# Designing a minibinder for ribosome hibernation promoting factor

The target is ribosome hibernation promoting factor from Planctomycetota.

Target sequence: MEIIIHSRHLDATEAIKNYITKKASKLTKYSTKITKIQFTLKIEGVNNIVEAICSTAKATLVAETTNADMYAAIDLVMDKLEKQIIKQKEKLKQPRRSKKEEAAPEEEEE

Starting binder: NEPYDPEEVEEYEGRAASELQFLRHLIALYRRGGGRASPELIRAYRQALANYRRYSEEAEERLARRNQ

Modelled complex:
């Protein structure tokens, strides 16, 4: 998994880069198909903004957060990515019935 | 208990440095606005200053453990 960090109008310190890298690495426990995550950090007015573009073998996931604290914005963007990854995993876990006749809603108990 | 942990020092120093950079940005925003401070700018500055002080103190406390 490749992690790329860009910044606009701020110096992305090694501490911030290490923090992002550590938090992003934990996302692999929700999906092993992540190939790259690109983060863009910027400040506009009184807002710290973090955008994340997460590339997997099958999809691109995008999240963006705004916060008055850069570290909080990083935490929030990671939470958003995690939710999207879990949602995609749950979507794949729901049988499409194309897997076989199983079923749609079958609690109709036969 | 509280042995020296250089990762904690680095994290708190990083958080403090980030707040200092943001404080400098807010001061520049204030100056570019002709010395006017909106309620939003005031709140952001107060929060960032409080965070900077707290993170700086946490970093200094953890660093002091290295010497004793």
């Amino acid at each position: 998994m490749e992690i790329i960090i860009h910044s606009r109008h701020l110096d992305a310190t090694e501490a911030i880069k290490n923090y992002i890298t550590k938090k992003a690495s934990k996302l692999t426990k929700y999906s092993t198909k992540i190939t790259k995550i690109q983060f863009t950090l910027k400040i506009e007015g009184v807002n710290n903004i973090v955008e994340a573009i997460c590339s997997t073998a099958k999809a691109t996931l995008v999240a963006e957060t705004t916060n008055a604290d850069m570290y909080a914005a990083i935490d929030l963007v990671m939470d958003k990515l995690e939710k999207q990854i879990i949602k995609q995993k749950e979507k794949l876990k729901q049988p499409r019935r194309s897997k076989k006749e199983e079923a749609a809603p079958e609690e109709e108990e036969e | 208990n509280e042995p020296y942990d250089p990762e904690e020092v680095e994290e708190y120093e990083g958080r403090a440095a980030s707040e200092l950079q943001f404080l400098r940005h807010l001061i520049a925003l204030y100056r570019r606005g002709g010395g006017r401070a909106s309620p939003e700018l005031i709140r952001a500055y107060r929060q960032a200053l409080a965070n900077y002080r707290r993170y700086s103190e946490e970093a200094e406390e953890r660093l002091a453990r290295r010497n004793q």

All structures and binding effects here are computed, and none has been tested experimentally.

## Trial 1: R15K/Q21K/F22G/E40I

Binder R15 rests on target Y71, Q21 touches target L10 and hydrogen-bonds to D11's backbone, and F22 sits against target I43, V46 and N48. Binder E40 grazes target V46.

Predicted affinity decreases sharply, and the variant has no reliable placement. Replacing a well-packed ring with glycine, which also destabilizes helices, is a likely cause, though four edits share the result.

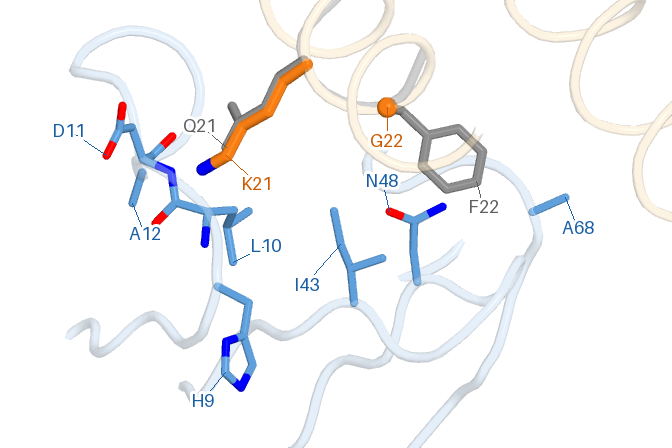
F22G/Q21K overlaid on the earlier pose near target L10, D11, I43 and N48, with old side chains gray, new ones orange and target residues blue. Each close-up shows one of several predicted models, with close polar atoms joined by dashes; the text goes by what most predictions agree on, which may be fewer bonds.

## Trial 2: E19R/H25N

Binder E19 lies near a like charge, target D69. Binder H25 leans on target I43 and hydrogen-bonds to the G45 backbone.

The variant is predicted to bind far more weakly, with no dependable binding arrangement. Arginine should suit the acidic neighbor, so suspicion falls on asparagine, which may be too short to do histidine's two jobs.

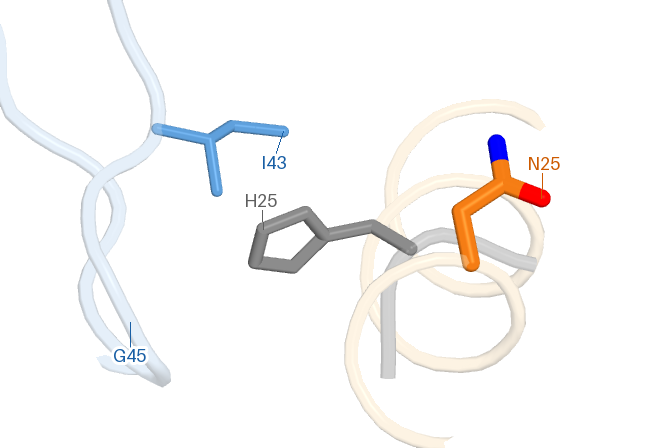
H25N overlaid on the earlier pose, beside target I43 and G45.

## Trial 3: E19R/L20A/G33A/N51R

Binder E19 still faces target D69, which binder N51 only brushes. Binder L20 and G33 make no lasting target contact.

The modelled interface improves, and this becomes the working design. Both arginines form salt bridges with target D69, R19 hydrogen-bonds to the target A68 backbone, and binder R15 gains a hydrogen bond to target Y19. Turning repulsion into attraction probably helps, although the alanines could also steady the first helix.

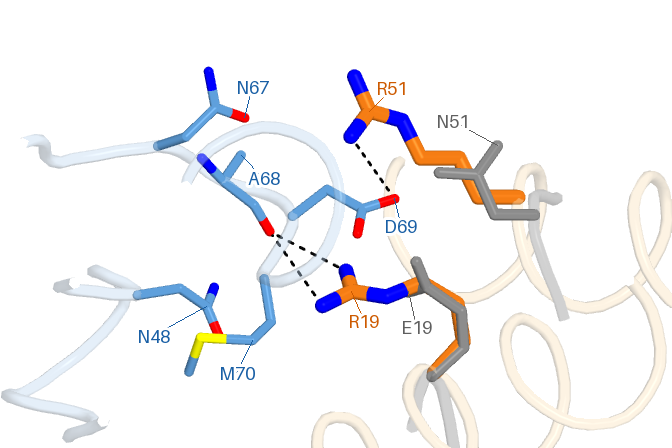
E19R/N51R with target A68 and D69.

## Trial 4: S18A/E58Q

Binder S18 sits against target Y71, while E58, on the second helix, has no regular target contact.

The pair is predicted to diminish binding. A18 still touches target Y71, but binder R19 loses its A68 hydrogen bond and D69 packing, and R51 loses its salt bridge. Why those neighbors shift, and which edit is responsible, is unclear.

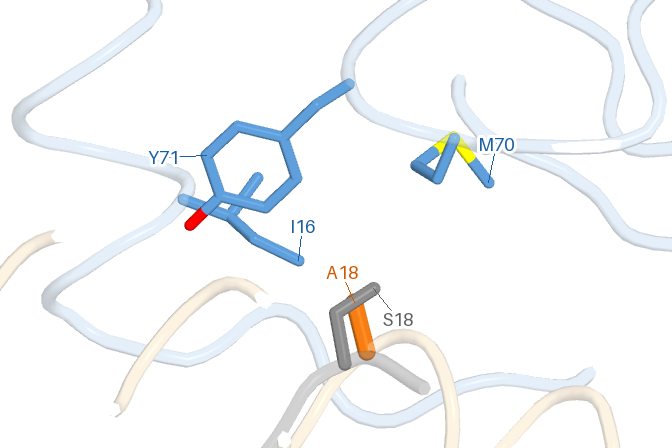
S18A beside target I16, M70 and Y71.

## Trial 5: R19A/L29A

Binder R19 pairs with target D69 and bonds to the A68 backbone. Binder L29 covers target G45.

Predicted affinity increases, and both edits join the working design. Neither alanine keeps a steady target contact, but binder R51 takes over the hydrogen bond to A68. One arginine may be enough here, and the earlier gain may have owed more to removing E19 than to adding R19.

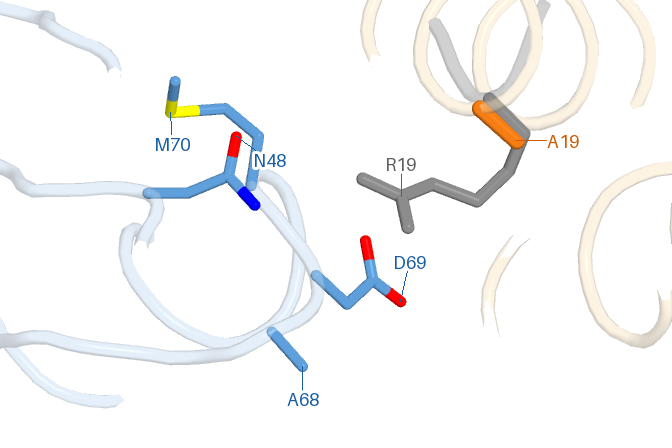
R19A near target A68 and D69.

## Trial 6: R15K/F22V

Binder R15 hydrogen-bonds to target Y19 and lies against Y71. Binder F22 spans target I43, V46 and N48.

The modelled interface deteriorates badly, leaving the binder's position uncertain. Lysine preserves the charge, whereas valine is much shorter than phenylalanine and less comfortable in a helix, making F22V the likelier problem.

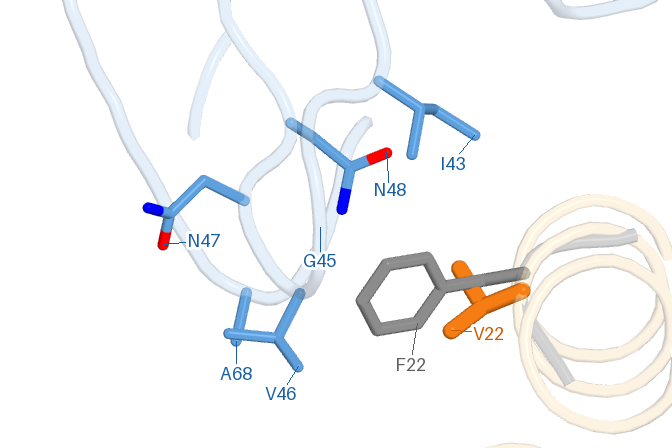
F22V among target I43, V46 and N48.

## Trial 7: R15W/F22M

The same binder positions change: R15, beside target Y19 and Y71, and F22, on the patch around target I43 and V46.

This combination is predicted to bind much more weakly, and no convincing complex emerges. Methionine may be a poor stand-in for a flat ring, or tryptophan may not fit by the tyrosines.

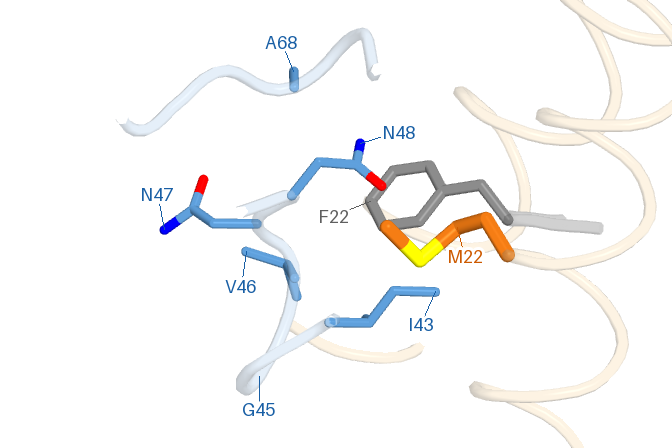
F22M with target I43, V46 and N48.

## Trial 8: L41V/Q47Y

Both positions lie on the binder's second helix, where L41 skims target V46 and Q47 skims target A68.

Predicted affinity decreases. V41 and Y47 now pack against those residues, but binder R51 loses its hydrogen bond to the A68 backbone. The tyrosine may be crowding out a more useful interaction.

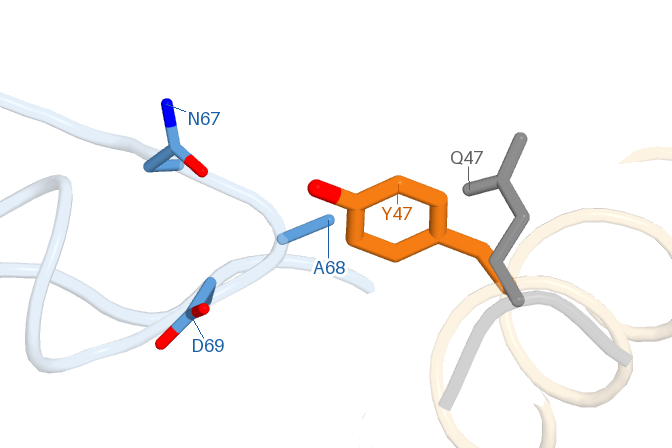
Q47Y next to target N67, A68 and D69.

## Trial 9: E11Q/G14D/F22Q/R51S

Binder E11 lightly touches target Y19, as G14 does target A15 and Y71. Binder F22 covers the patch around target I43, and R51 engages target A68 and D69.

These edits are predicted to diminish binding greatly. Q11 packs on target Y19 and D14 on A15, while Q22 hydrogen-bonds to the target V46 and A68 backbones and S51 to D69. However, the ring's packing is gone, and binder Q21 lets go of target L10 and D11. New polar contacts apparently cannot cover these losses.

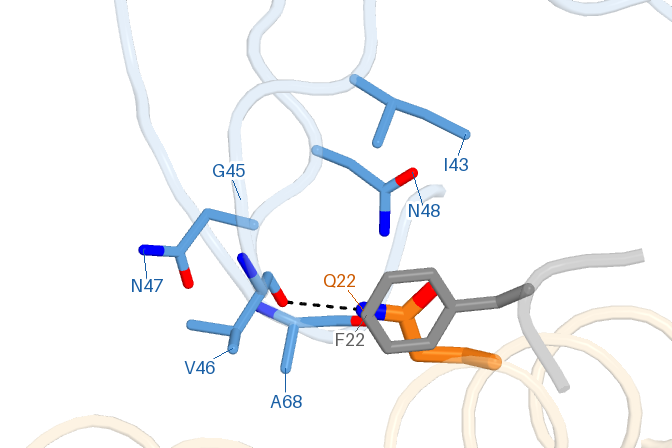
F22Q with target I43, V46, N48 and A68.

## Trial 10: S18W/Q21K/H25L/L26I

Along the binder's first helix, S18 meets target Y71, Q21 meets L10 and D11, H25 meets I43 and G45, and L26 meets V46.

The variant is predicted to bind more weakly. W18 reaches target L10, I16, I43, M70 and Y71, but K21 retains only the D11 backbone bond, L25 scarcely reaches I43, and I26 leaves V46. Those losses plausibly outweigh anything tryptophan adds.

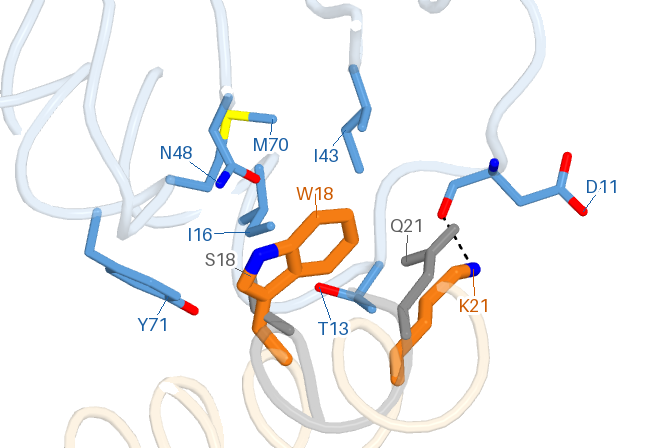
S18W/Q21K with target D11, I16, I43, M70 and Y71.

## Trial 11: R15N/R51L

Binder R15 contacts target Y19 and Y71, while R51 hydrogen-bonds to the target A68 backbone and rests against D69.

Predicted affinity decreases steeply, and the binder finds no trustworthy position. Asparagine may fall short of the tyrosines, and leucine offers the acidic loop neither charge nor a side-chain hydrogen bond.

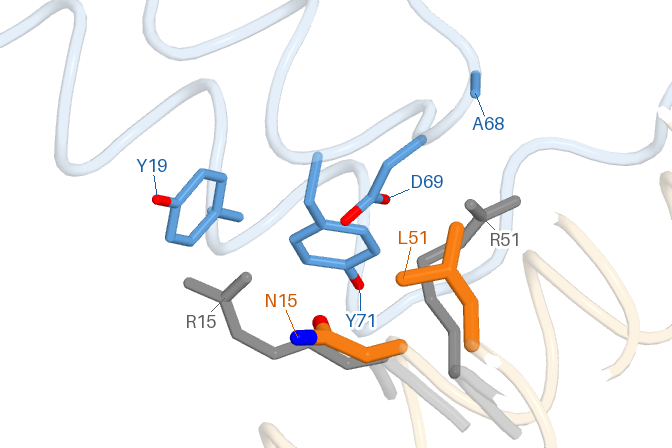
R15N/R51L near target Y19, A68, D69 and Y71.

## Trial 12: R15Y/L26Y/L41V/Y55K

Binder R15 sits by target Y19 and Y71. Binder L26 and, marginally, L41 touch target V46, and Y55 hydrogen-bonds to target D69.

The modelled interface deteriorates severely, with no well-defined complex. Losing the charge at 15 or adding bulk at 26 could be responsible, but the four edits cannot be separated.

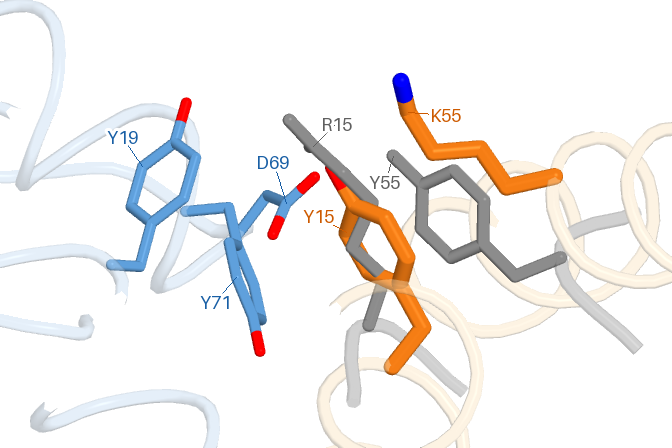
R15Y/Y55K with target Y19, D69 and Y71.

## Trial 13: F22H/L26F

Binder F22 and L26, a helical turn apart, both press on target V46, with F22 also reaching I43 and N48.

The pair is predicted to bind far more weakly. H22 keeps target I43 and hydrogen-bonds to N48 and the A68 backbone, while F26 stays on V46. Yet H22 and binder E40 lose V46, and H25 loses its bond to target G45. The smaller polar ring, its bulkier neighbor or both may unseat this loop.

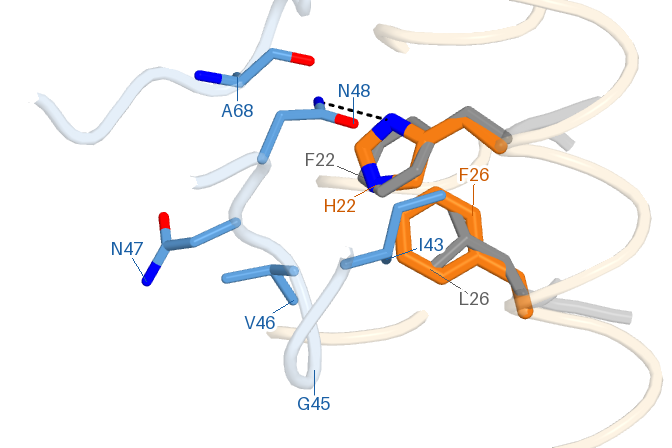
F22H/L26F around target I43, G45, V46 and N48.

## Trial 14: A17D/S18A

Binder A17 has no consistent target contact, and S18 lies against target Y71.

These edits are predicted to boost binding and enter the working design. D17 just reaches target T13, A18 stays on Y71, and binder E10 gains a hydrogen bond to target N18. Alanine suits both a helix and an aromatic neighbor, but S18A was also in the weaker variant of trial 4, so its partner edit or the background evidently matters.

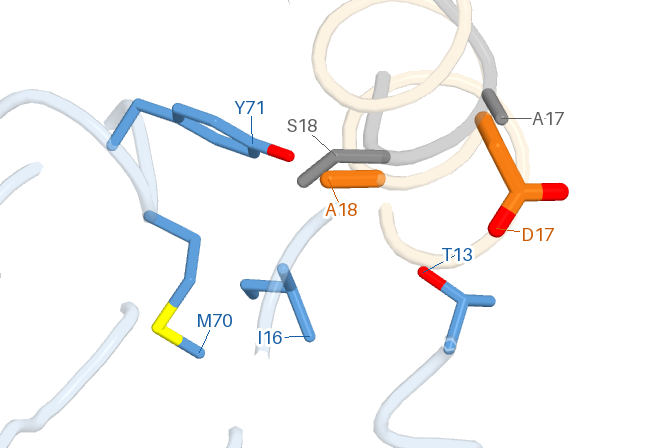
A17D/S18A with target T13, M70 and Y71.

## Trial 15: R15G/D17E

Binder R15 still engages target Y19 and Y71, while D17 brushes target T13.

Predicted affinity decreases dramatically, and the binding arrangement becomes uncertain. D17E is a modest change at the edge, so the likelier cause is glycine, which removes the side chain that met both tyrosines and may loosen the helix.

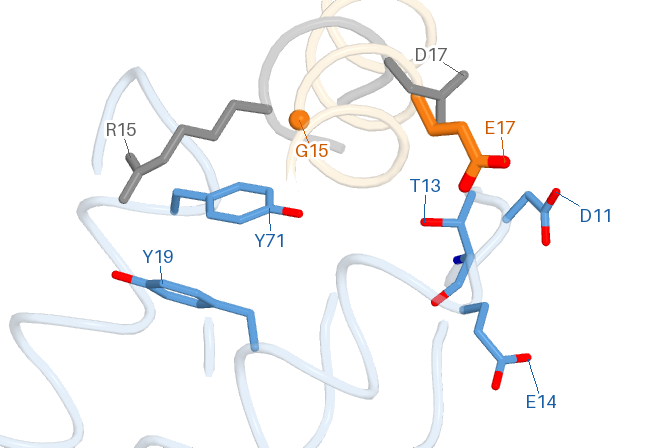
R15G/D17E overlaid on the earlier pose, near target T13, Y19 and Y71.

## Trial 16: A18V/L41Y

Binder A18 nestles against target Y71, and L41 is at the fringe of target V46.

The modelled interface deteriorates, even though V18 adds target M70 and Y41 packs on V46. The contacts do not explain this, though valine's poorer fit to a helix could contribute.

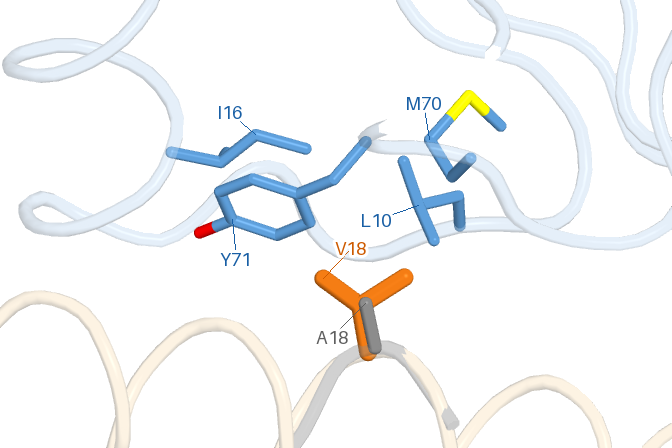
A18V among target L10, I16, M70 and Y71.

## Trial 17: A44F/R51Y

Binder A44 touches target V46, and R51 holds target A68 and D69.

This variant is predicted to bind much more weakly. F44 turns to target N67 and A68, and Y51 keeps the packing but not the backbone hydrogen bond. Binder F22 and L41 gain contacts, while E10 loses target N18. The rings may shift the binder, and removing the charge beside D69 probably adds to the cost.

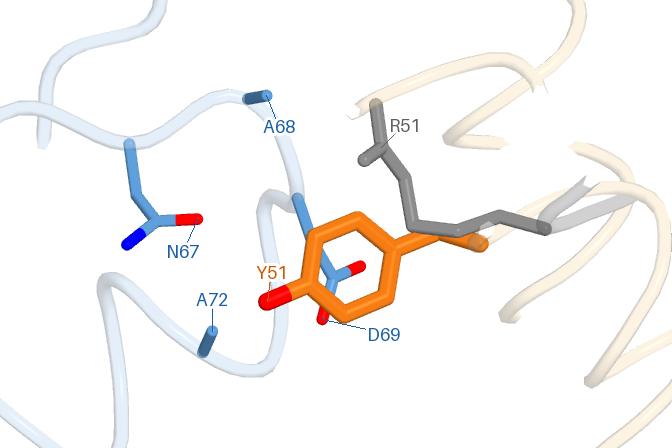
R51Y with target N67, A68 and D69.

## Trial 18: R15K/D17N

Binder R15 bonds to target Y19 and packs against Y71, while D17 lightly contacts target T13.

Predicted affinity is essentially unchanged, so the working design stays. K15 keeps Y71 without the Y19 bond, and N17 still grazes T13. A long, positive side chain seems sufficient at 15, which strengthens the case against the F22 edits in trials 1 and 6.

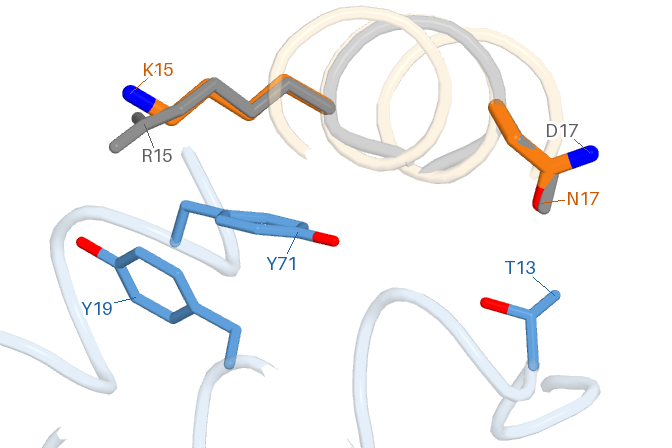
R15K/D17N with target T13, Y19 and Y71.

## The final design

The best design comes from trial 14 and is predicted to bind far more tightly than the start, with a confidently modelled interface. It carries A17D/S18A/E19A/L20A/L29A/G33A/N51R.

Final binder: NEPYDPEEVEEYEGRADAAAQFLRHLIAAYRRAGGRASPELIRAYRQALARYRRYSEEAEERLARRNQ

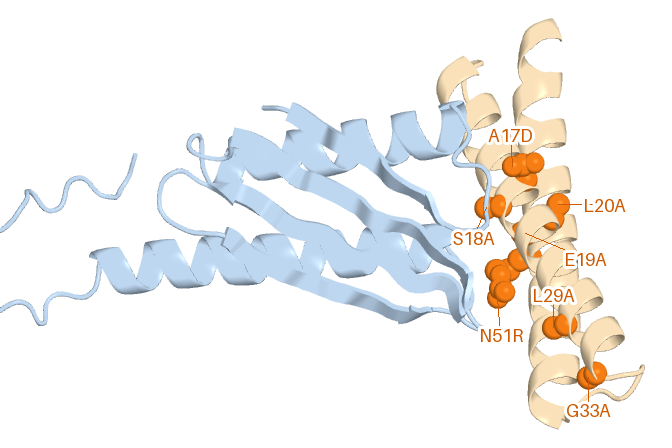
The final complex, with the target pale blue, the binder pale orange and side chains changed from the start as orange spheres.

## What this target wants

The predictions favor phenylalanine at binder position 22, against target I43, V46 and N48. Every variant replacing it fares much worse, though always with other edits. Around it, they favor H25 for target I43 and the G45 backbone, L26 and a small A44 for V46, and Q21 for the D11 backbone.

Beside target Y71, the preference is for arginine or lysine at binder 15 and a small residue at 18. Target A68 and D69 are best served by binder R51, supported by Y55, with alanine sufficient at 19. At the edge, binder E7 pairs with target K22, and E10 hydrogen-bonds to target N18.

The models argue against an acid facing target D69, uncharged replacements for binder R15 or R51, and bulk added around the rim, where extra contacts repeatedly accompany weaker predicted binding.